Engineer: The target is ClpS, the ATP-dependent Clp protease adapter protein from Helicobacter, and the binder is an antibody Fv. The site is a patch of loops bordered by helix and strand.

Target: MPKQNQIENATETLEKLQEPIRYKVILLNDDYTTQDFVIEILQKVFHKGFEESLNLMLQIHHNGRGMCGIYPYDIAETKAMQVRKMAKEKQFPLRAILEKI

Starting design: VH: QVQLVESGGGVVRPGRSLRLSCAASGFTFSNNGMNWVRQAPGKGLEWVAYIRADGKKKYYRDSVKGRFTISRDDSKNTLYLQMNSLRTEDTAVYYCARRKVSYDEDIGVALIIDVWGLGTTVTVSS VL: DIVMTQSPLSLSVTPGEPASISCRSSQSLLDSYGDSDLDWYLQKPGHSPQLLIYLASNRASGVPDRFSGSGSGTEYTLKISRVEAEDVGVYYCMQSLQARITFGQGTKLEIK

Backbone model:
């Protein structure tokens, strides 16, 4: 009875099913949030260097949105919540959304 | 209590200037963008100008651009509207209005005007 | 600028009867978040405007549930299910999609 092959295949399948689902965190452009604040968010929340932050901020302004990072759900949600908290303190409507990969 | 109080209105002849002030209290003034909105007698609401919270971005309706200047002094919690080269069509009640960002987990982010002053009257006549 | 067009401009309603006000925008008011950036204000006689509805359909704090908003894109409606005497005033739609906000012409509501 070659049940060991079925056990090994089931284990491999379970490992694939247990891979963390990942989400993009995306910043949305608006007419009110300052460019300096977007750069601050990208540096402080998403840990990007200044040049990368500047380039991504310009991309968000031009394209209406920009992807800031890819994370498991709990981390992605935490990043989005940090953006919302910092934006609320400054009365900026900057939004971060999650998109499942 | 959040409050906005306008002042500086009056009766002037065309071509003259007035400076409107709006004193803010009950909130952190430096956190909010601010608007001037006017209403001519018997007419509807008309947006005049907006200033961003950092004071670095300003927008004007086309009919006042070049004549009116919106400004803010966050150390005095005061919004200003300098009105030069006034015309009879500028006759209106001028309201100071706070832009507030409202956050709700279910609804999202809304940009509202939640607080209005009582207005100050500007009359431009010969 | 985004042109906001209201109809009717005047409305006379028997107390207890419904009222409906339409607002049309010259371009879509959908923002990049997918919300309709359309608000409704009431200006009662002798008073400053007050917020009724934001993002097309959400009642502001303290607004009775007889007020409701609907619509998307370029067409929006404010409904009052049963008009009361304190509902008298001028109703404005306003777009907030752009910092250069614009208002409709206003709809004056009176009691018959």

Analyst: Every structure and binding effect here comes from computation rather than experiment. Numbering is sequential along each chain. Antibody residues are marked heavy or light, and the rest belong to the target.

Engineer: Round one is heavy I to T at position 107, in CDR-H3. What happens?

Analyst: Predicted binding is about the same, so the starting antibody remains the working design. Neither side chain holds a steady target contact, which may explain the indifference. Elsewhere, heavy Y103 loses its hydrogen bond to the K88 backbone.

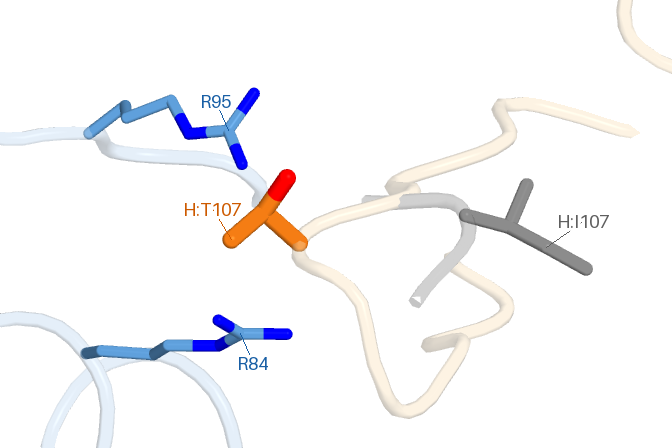
Heavy I to T at position 107, with the old binder overlaid on the new pose, the old side chain gray, the new orange, and target R84 and R95 blue. Dashes in these pictures mark polar contacts in a single prediction; the discussion ignores those that don't recur across predictions.

Engineer: What about heavy V to F at position 101?

Analyst: It is predicted to weaken binding. This CDR-H3 valine rests against Q91, F92 and P93, and its backbone hydrogen-bonds to Q91. The variant has no reliable pose, leaving the cause open.

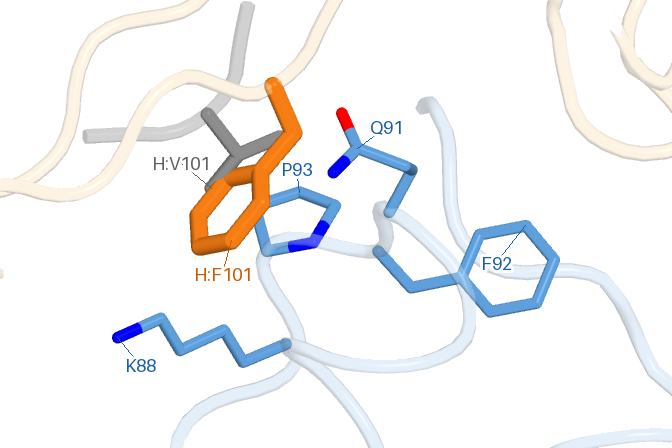
Heavy V to F at position 101, with target K88, Q91, F92 and P93.

Engineer: And light A to G at position 99?

Analyst: That mutation is predicted to impair binding. The CDR-L3 alanine touches target Y32. Glycine's placement is uncertain, but losing the methyl group could cost packing or loosen the loop.

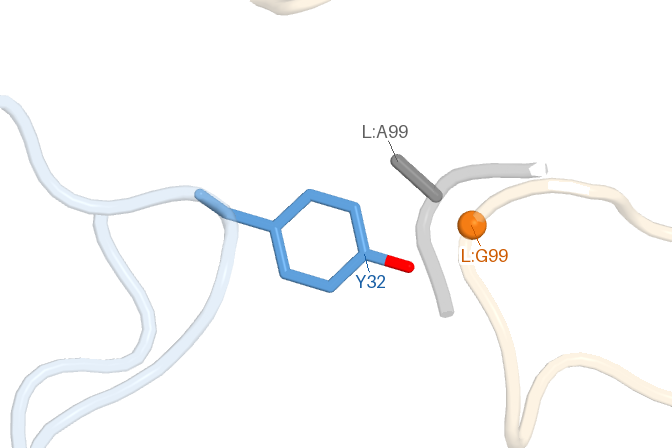
Light A to G at position 99, with target Y32.

Engineer: Next come heavy N to E at position 31, heavy R to D at position 99 and light S to K at position 32.

Analyst: Together they are predicted to weaken binding. Originally, heavy N31 hydrogen-bonds to the E89 backbone, heavy R99 lies against Y32, and light S32 grazes L28. All three change charge, and without a dependable pose none can be singled out.

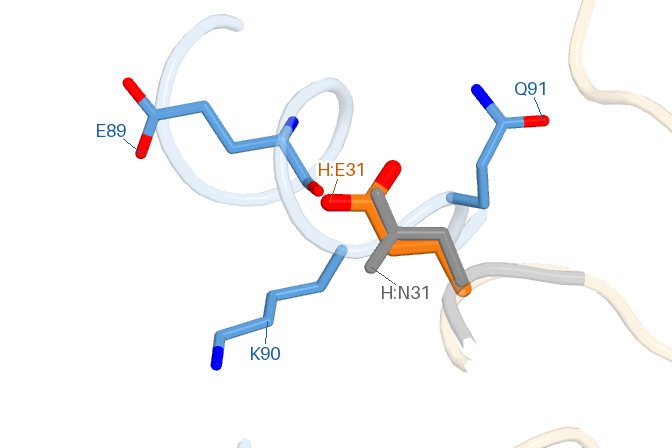
Heavy N to E at position 31, overlaid on the earlier pose, with target E89, K90 and Q91.

Engineer: How about heavy R to I at position 99, heavy V to E at position 109 and light S to K at position 96?

Analyst: This set is predicted to impair binding. Heavy R99 and, faintly, light S96 meet Y32, while heavy V109 covers P93. The new contacts are unresolved, though a carboxylate may suit that nonpolar proline poorly.

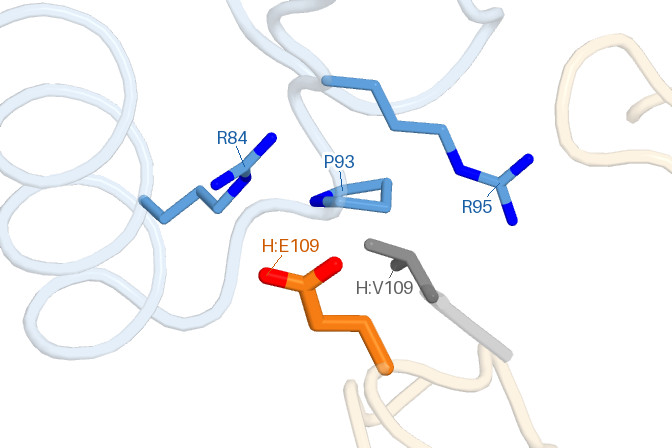
Heavy V to E at position 109, with target R84, P93 and R95.

Engineer: Now the heavy chain takes K to R at position 56, Y to Q at position 103 and V to E at position 109.

Analyst: Binding is predicted to weaken. Heavy K56 only brushes D36, but heavy Y103 leans on K88 and hydrogen-bonds to the backbones of A87, K88 and F92. Losing that ring or placing charge beside P93 could hurt, although no clear pose confirms either.

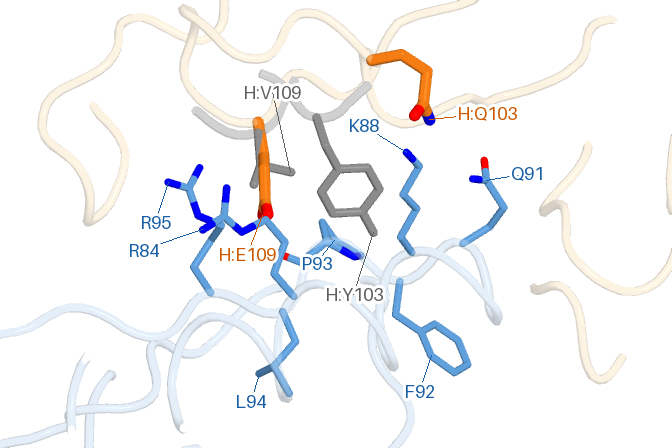
Heavy Y to Q at position 103 and V to E at position 109, overlaid on the earlier pose, with target K88, F92 and P93.

Engineer: What does light Y to A at position 33 do?

Analyst: It leaves predicted binding essentially level, so it is not kept. Alanine in CDR-L1 still contacts R95, suggesting the ring is dispensable, and light A99 gains a backbone hydrogen bond to target D31.

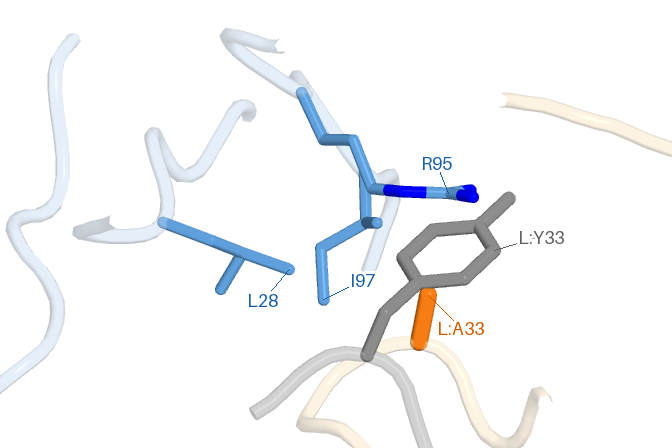
Light Y to A at position 33, with target L28, R95 and I97.

Engineer: Take heavy Y to Q at position 50, heavy L to I at position 111 and light A to M at position 99.

Analyst: Little change in binding is predicted. All three original residues contact target Y32, and heavy L111 also reaches P93. The variant's arrangement is too uncertain to explain the tolerance.

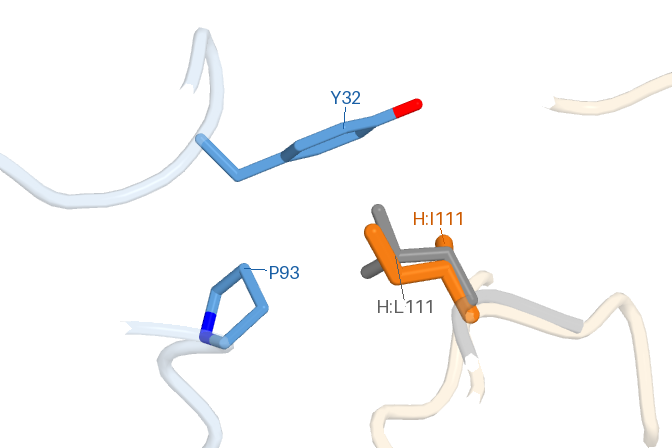
Heavy L to I at position 111, with target Y32 and P93.

Engineer: And heavy L to W at position 111, light Y to V at position 33 and light A to E at position 99?

Analyst: These are predicted to impair binding. The originals touch Y32, P93 and R95. Extra bulk and charge around Y32 might be responsible, but the replacements cannot be placed reliably.

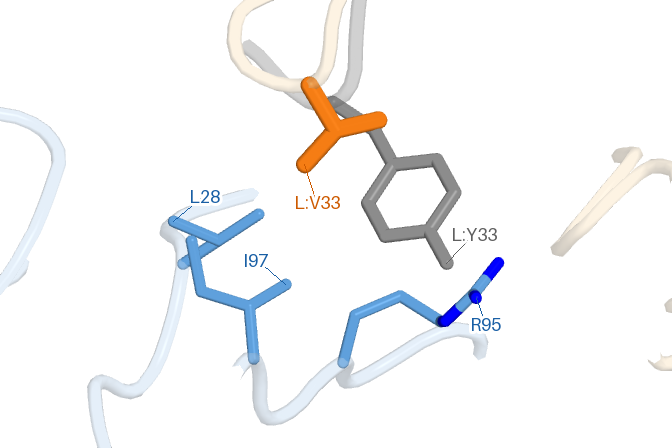
Light Y to V at position 33, overlaid on the earlier pose, with target L28, R95 and I97.

Engineer: In the heavy chain, what of Y to V at position 103, E to D at position 105 and L to N at position 111?

Analyst: Predicted binding holds about steady. Heavy E105 only skims R84, but valine cannot make the tyrosine's side-chain hydrogen bonds, and asparagine is more polar than the leucine beside Y32 and P93. With no settled pose, the tie goes unexplained.

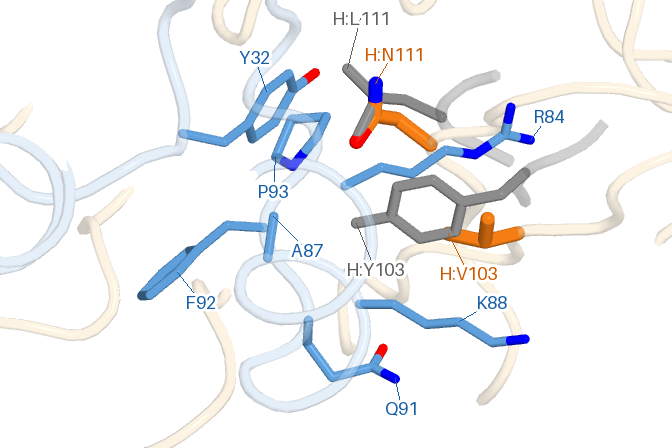
Heavy Y to V at position 103 and L to N at position 111, with target Y32, K88 and P93.

Engineer: Another heavy-chain round has K to F at position 100, Y to F at position 103 and I to T at position 107.

Analyst: It is predicted to improve binding and becomes the working design. Heavy F100 packs against Q91, which lysine scarcely reached. Heavy F103 gives up the hydroxyl's hydrogen bonds and lies along helix residues R84, A87 and K88, whose aliphatic portions plausibly suit a nonpolar ring. Heavy T107 grazes R84, and heavy D104 gains a backbone hydrogen bond to it. The credit belongs to the set.

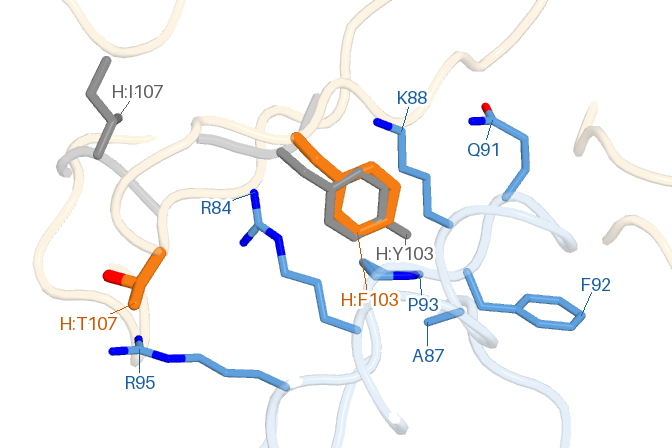
Heavy Y to F at position 103 and I to T at position 107, with target R84, A87 and K88.

Engineer: From there, consider heavy F to Q at position 103, heavy L to Y at position 111 and light Q to I at position 98.

Analyst: The combination is predicted to weaken binding. It replaces the ring on the helix, the leucine over P93 and a glutamine marginally touching Y32. Lost helix packing is one possible cause, but the new geometry is unclear.

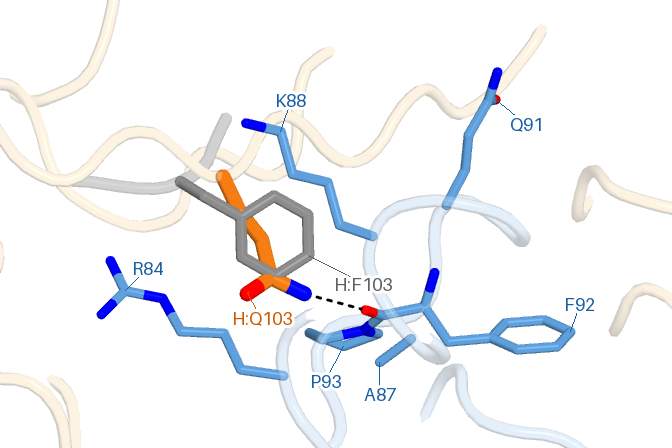
Heavy F to Q at position 103, with target R84, A87 and K88.

Engineer: What about heavy A to S at position 53, heavy V to F at position 101 and light A to Y at position 99?

Analyst: They are predicted to strengthen binding, and all join the working design. Heavy F101 keeps valine's contacts and adds Y32, spanning two target loops. Heavy S53 brushes F92, where alanine had no stable contact, and light position 99 trades its packing and backbone hydrogen bond with Y32 for packing against target D31. Heavy G108 gains a backbone hydrogen bond to R84, while heavy L111 leaves P93. Since heavy F101 alone fared worse, its value apparently depends on context.

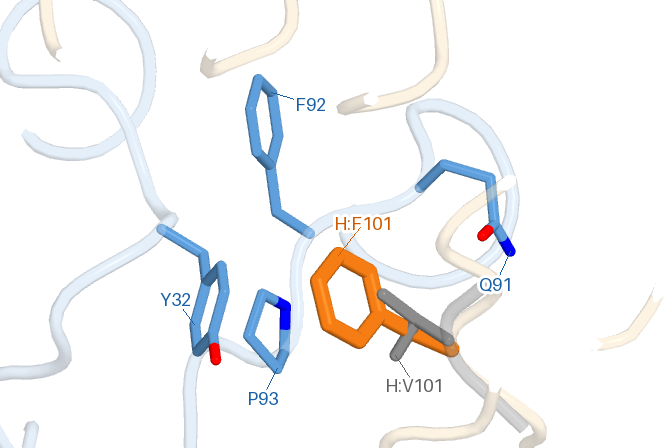
Heavy V to F at position 101, with target Y32, Q91, F92 and P93.

Engineer: Then come heavy R to L at position 99, heavy F to V at position 101 and light S to K at position 32.

Analyst: Predicted binding hardly moves, and the working design stands. Heavy L99 sits against Y32, which arginine only skimmed, while heavy V101 loses Y32. Light position 32 goes from grazing L28 to hydrogen-bonding with the N29 backbone, and heavy L111 regains P93. Gains and losses may cancel.

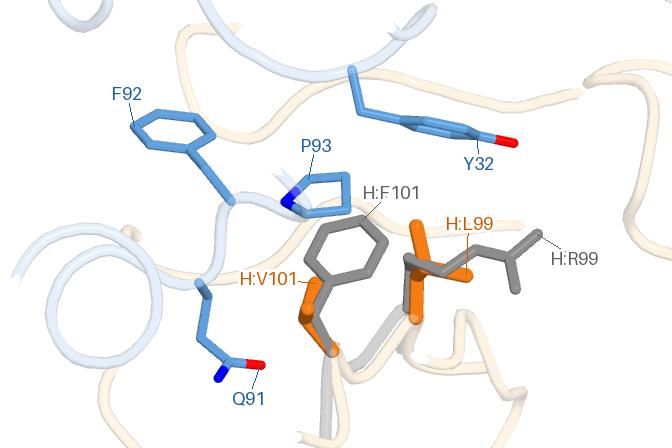
Heavy F to V at position 101 and R to L at position 99, with target Y32, Q91, F92 and P93.

Engineer: And heavy F to M at position 100, heavy G to M at position 108 and light D to G at position 31?

Analyst: That is predicted to impair binding severely. Heavy F100 contacts Q91, the heavy G108 backbone bonds to R84, and light D31 forms a salt bridge with R95. No trustworthy pose emerges, but the bridging charge is gone, and a side chain at heavy position 108 could distort the loop.

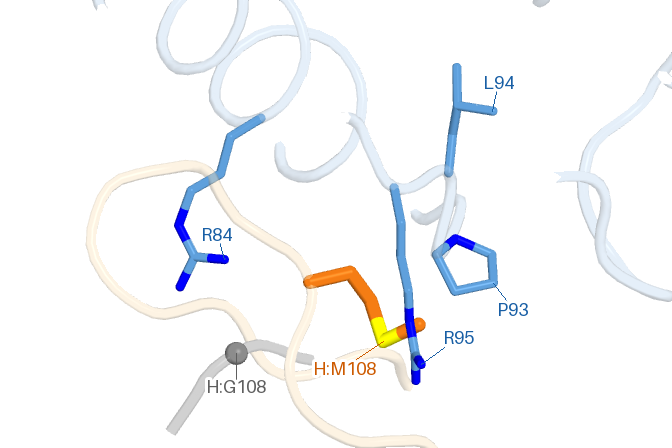
Heavy G to M at position 108, overlaid on the earlier pose, with target R84, P93, L94 and R95.

Engineer: What does heavy R to L at position 99 do alone?

Analyst: It is predicted to strengthen binding greatly, and it is kept. Both residues make only glancing contact with Y32 and Q91, so contacts do not explain the gain. The result suggests that its earlier companions, heavy V101 and light K32, between them offset the benefit.

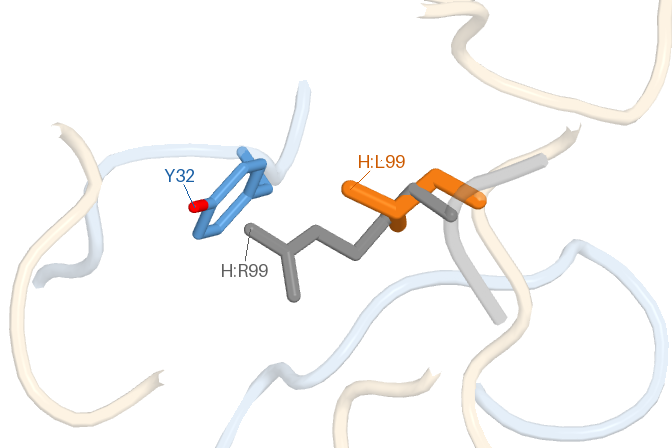
Heavy R to L at position 99, with target Y32.

Engineer: Which design is best overall?

Analyst: This one, predicted to bind far better than the start, with a confidently modelled interface. It carries heavy S53, L99, F100, F101, F103 and T107, plus light Y99.

Final design: VH: QVQLVESGGGVVRPGRSLRLSCAASGFTFSNNGMNWVRQAPGKGLEWVAYIRSDGKKKYYRDSVKGRFTISRDDSKNTLYLQMNSLRTEDTAVYYCARLFFSFDEDTGVALIIDVWGLGTTVTVSS VL: DIVMTQSPLSLSVTPGEPASISCRSSQSLLDSYGDSDLDWYLQKPGHSPQLLIYLASNRASGVPDRFSGSGSGTEYTLKISRVEAEDVGVYYCMQSLQYRITFGQGTKLEIK

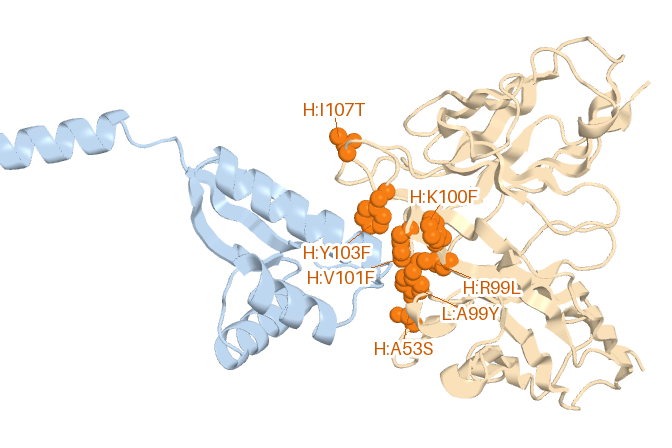
The whole final complex, with the target pale blue, the binder pale orange and side chains that differ from the start as orange spheres.

Engineer: So what does this target want from a binder?

Analyst: The predictions favor an aromatic CDR-H3, with heavy F100 on Q91, heavy F101 spanning Y32 and Q91 through P93, and heavy F103 along the helix, though each ring succeeds only as part of a set. Leucine at heavy position 99 is the one isolated gain. The backbones of heavy E105, T107 and G108 hold R84. Heavy Y50, R52 and L111 surround Y32, heavy V109 supplies a nonpolar partner for P93, light Y99 meets D31, and CDR-L1 engages R95 without apparently needing a ring.

They disfavor glycine at light position 99. More tentatively, because these come in groups, they argue against glutamine at heavy 103, glutamate at heavy 109, bulk at heavy 108 or 111, and removing the acid at light 31.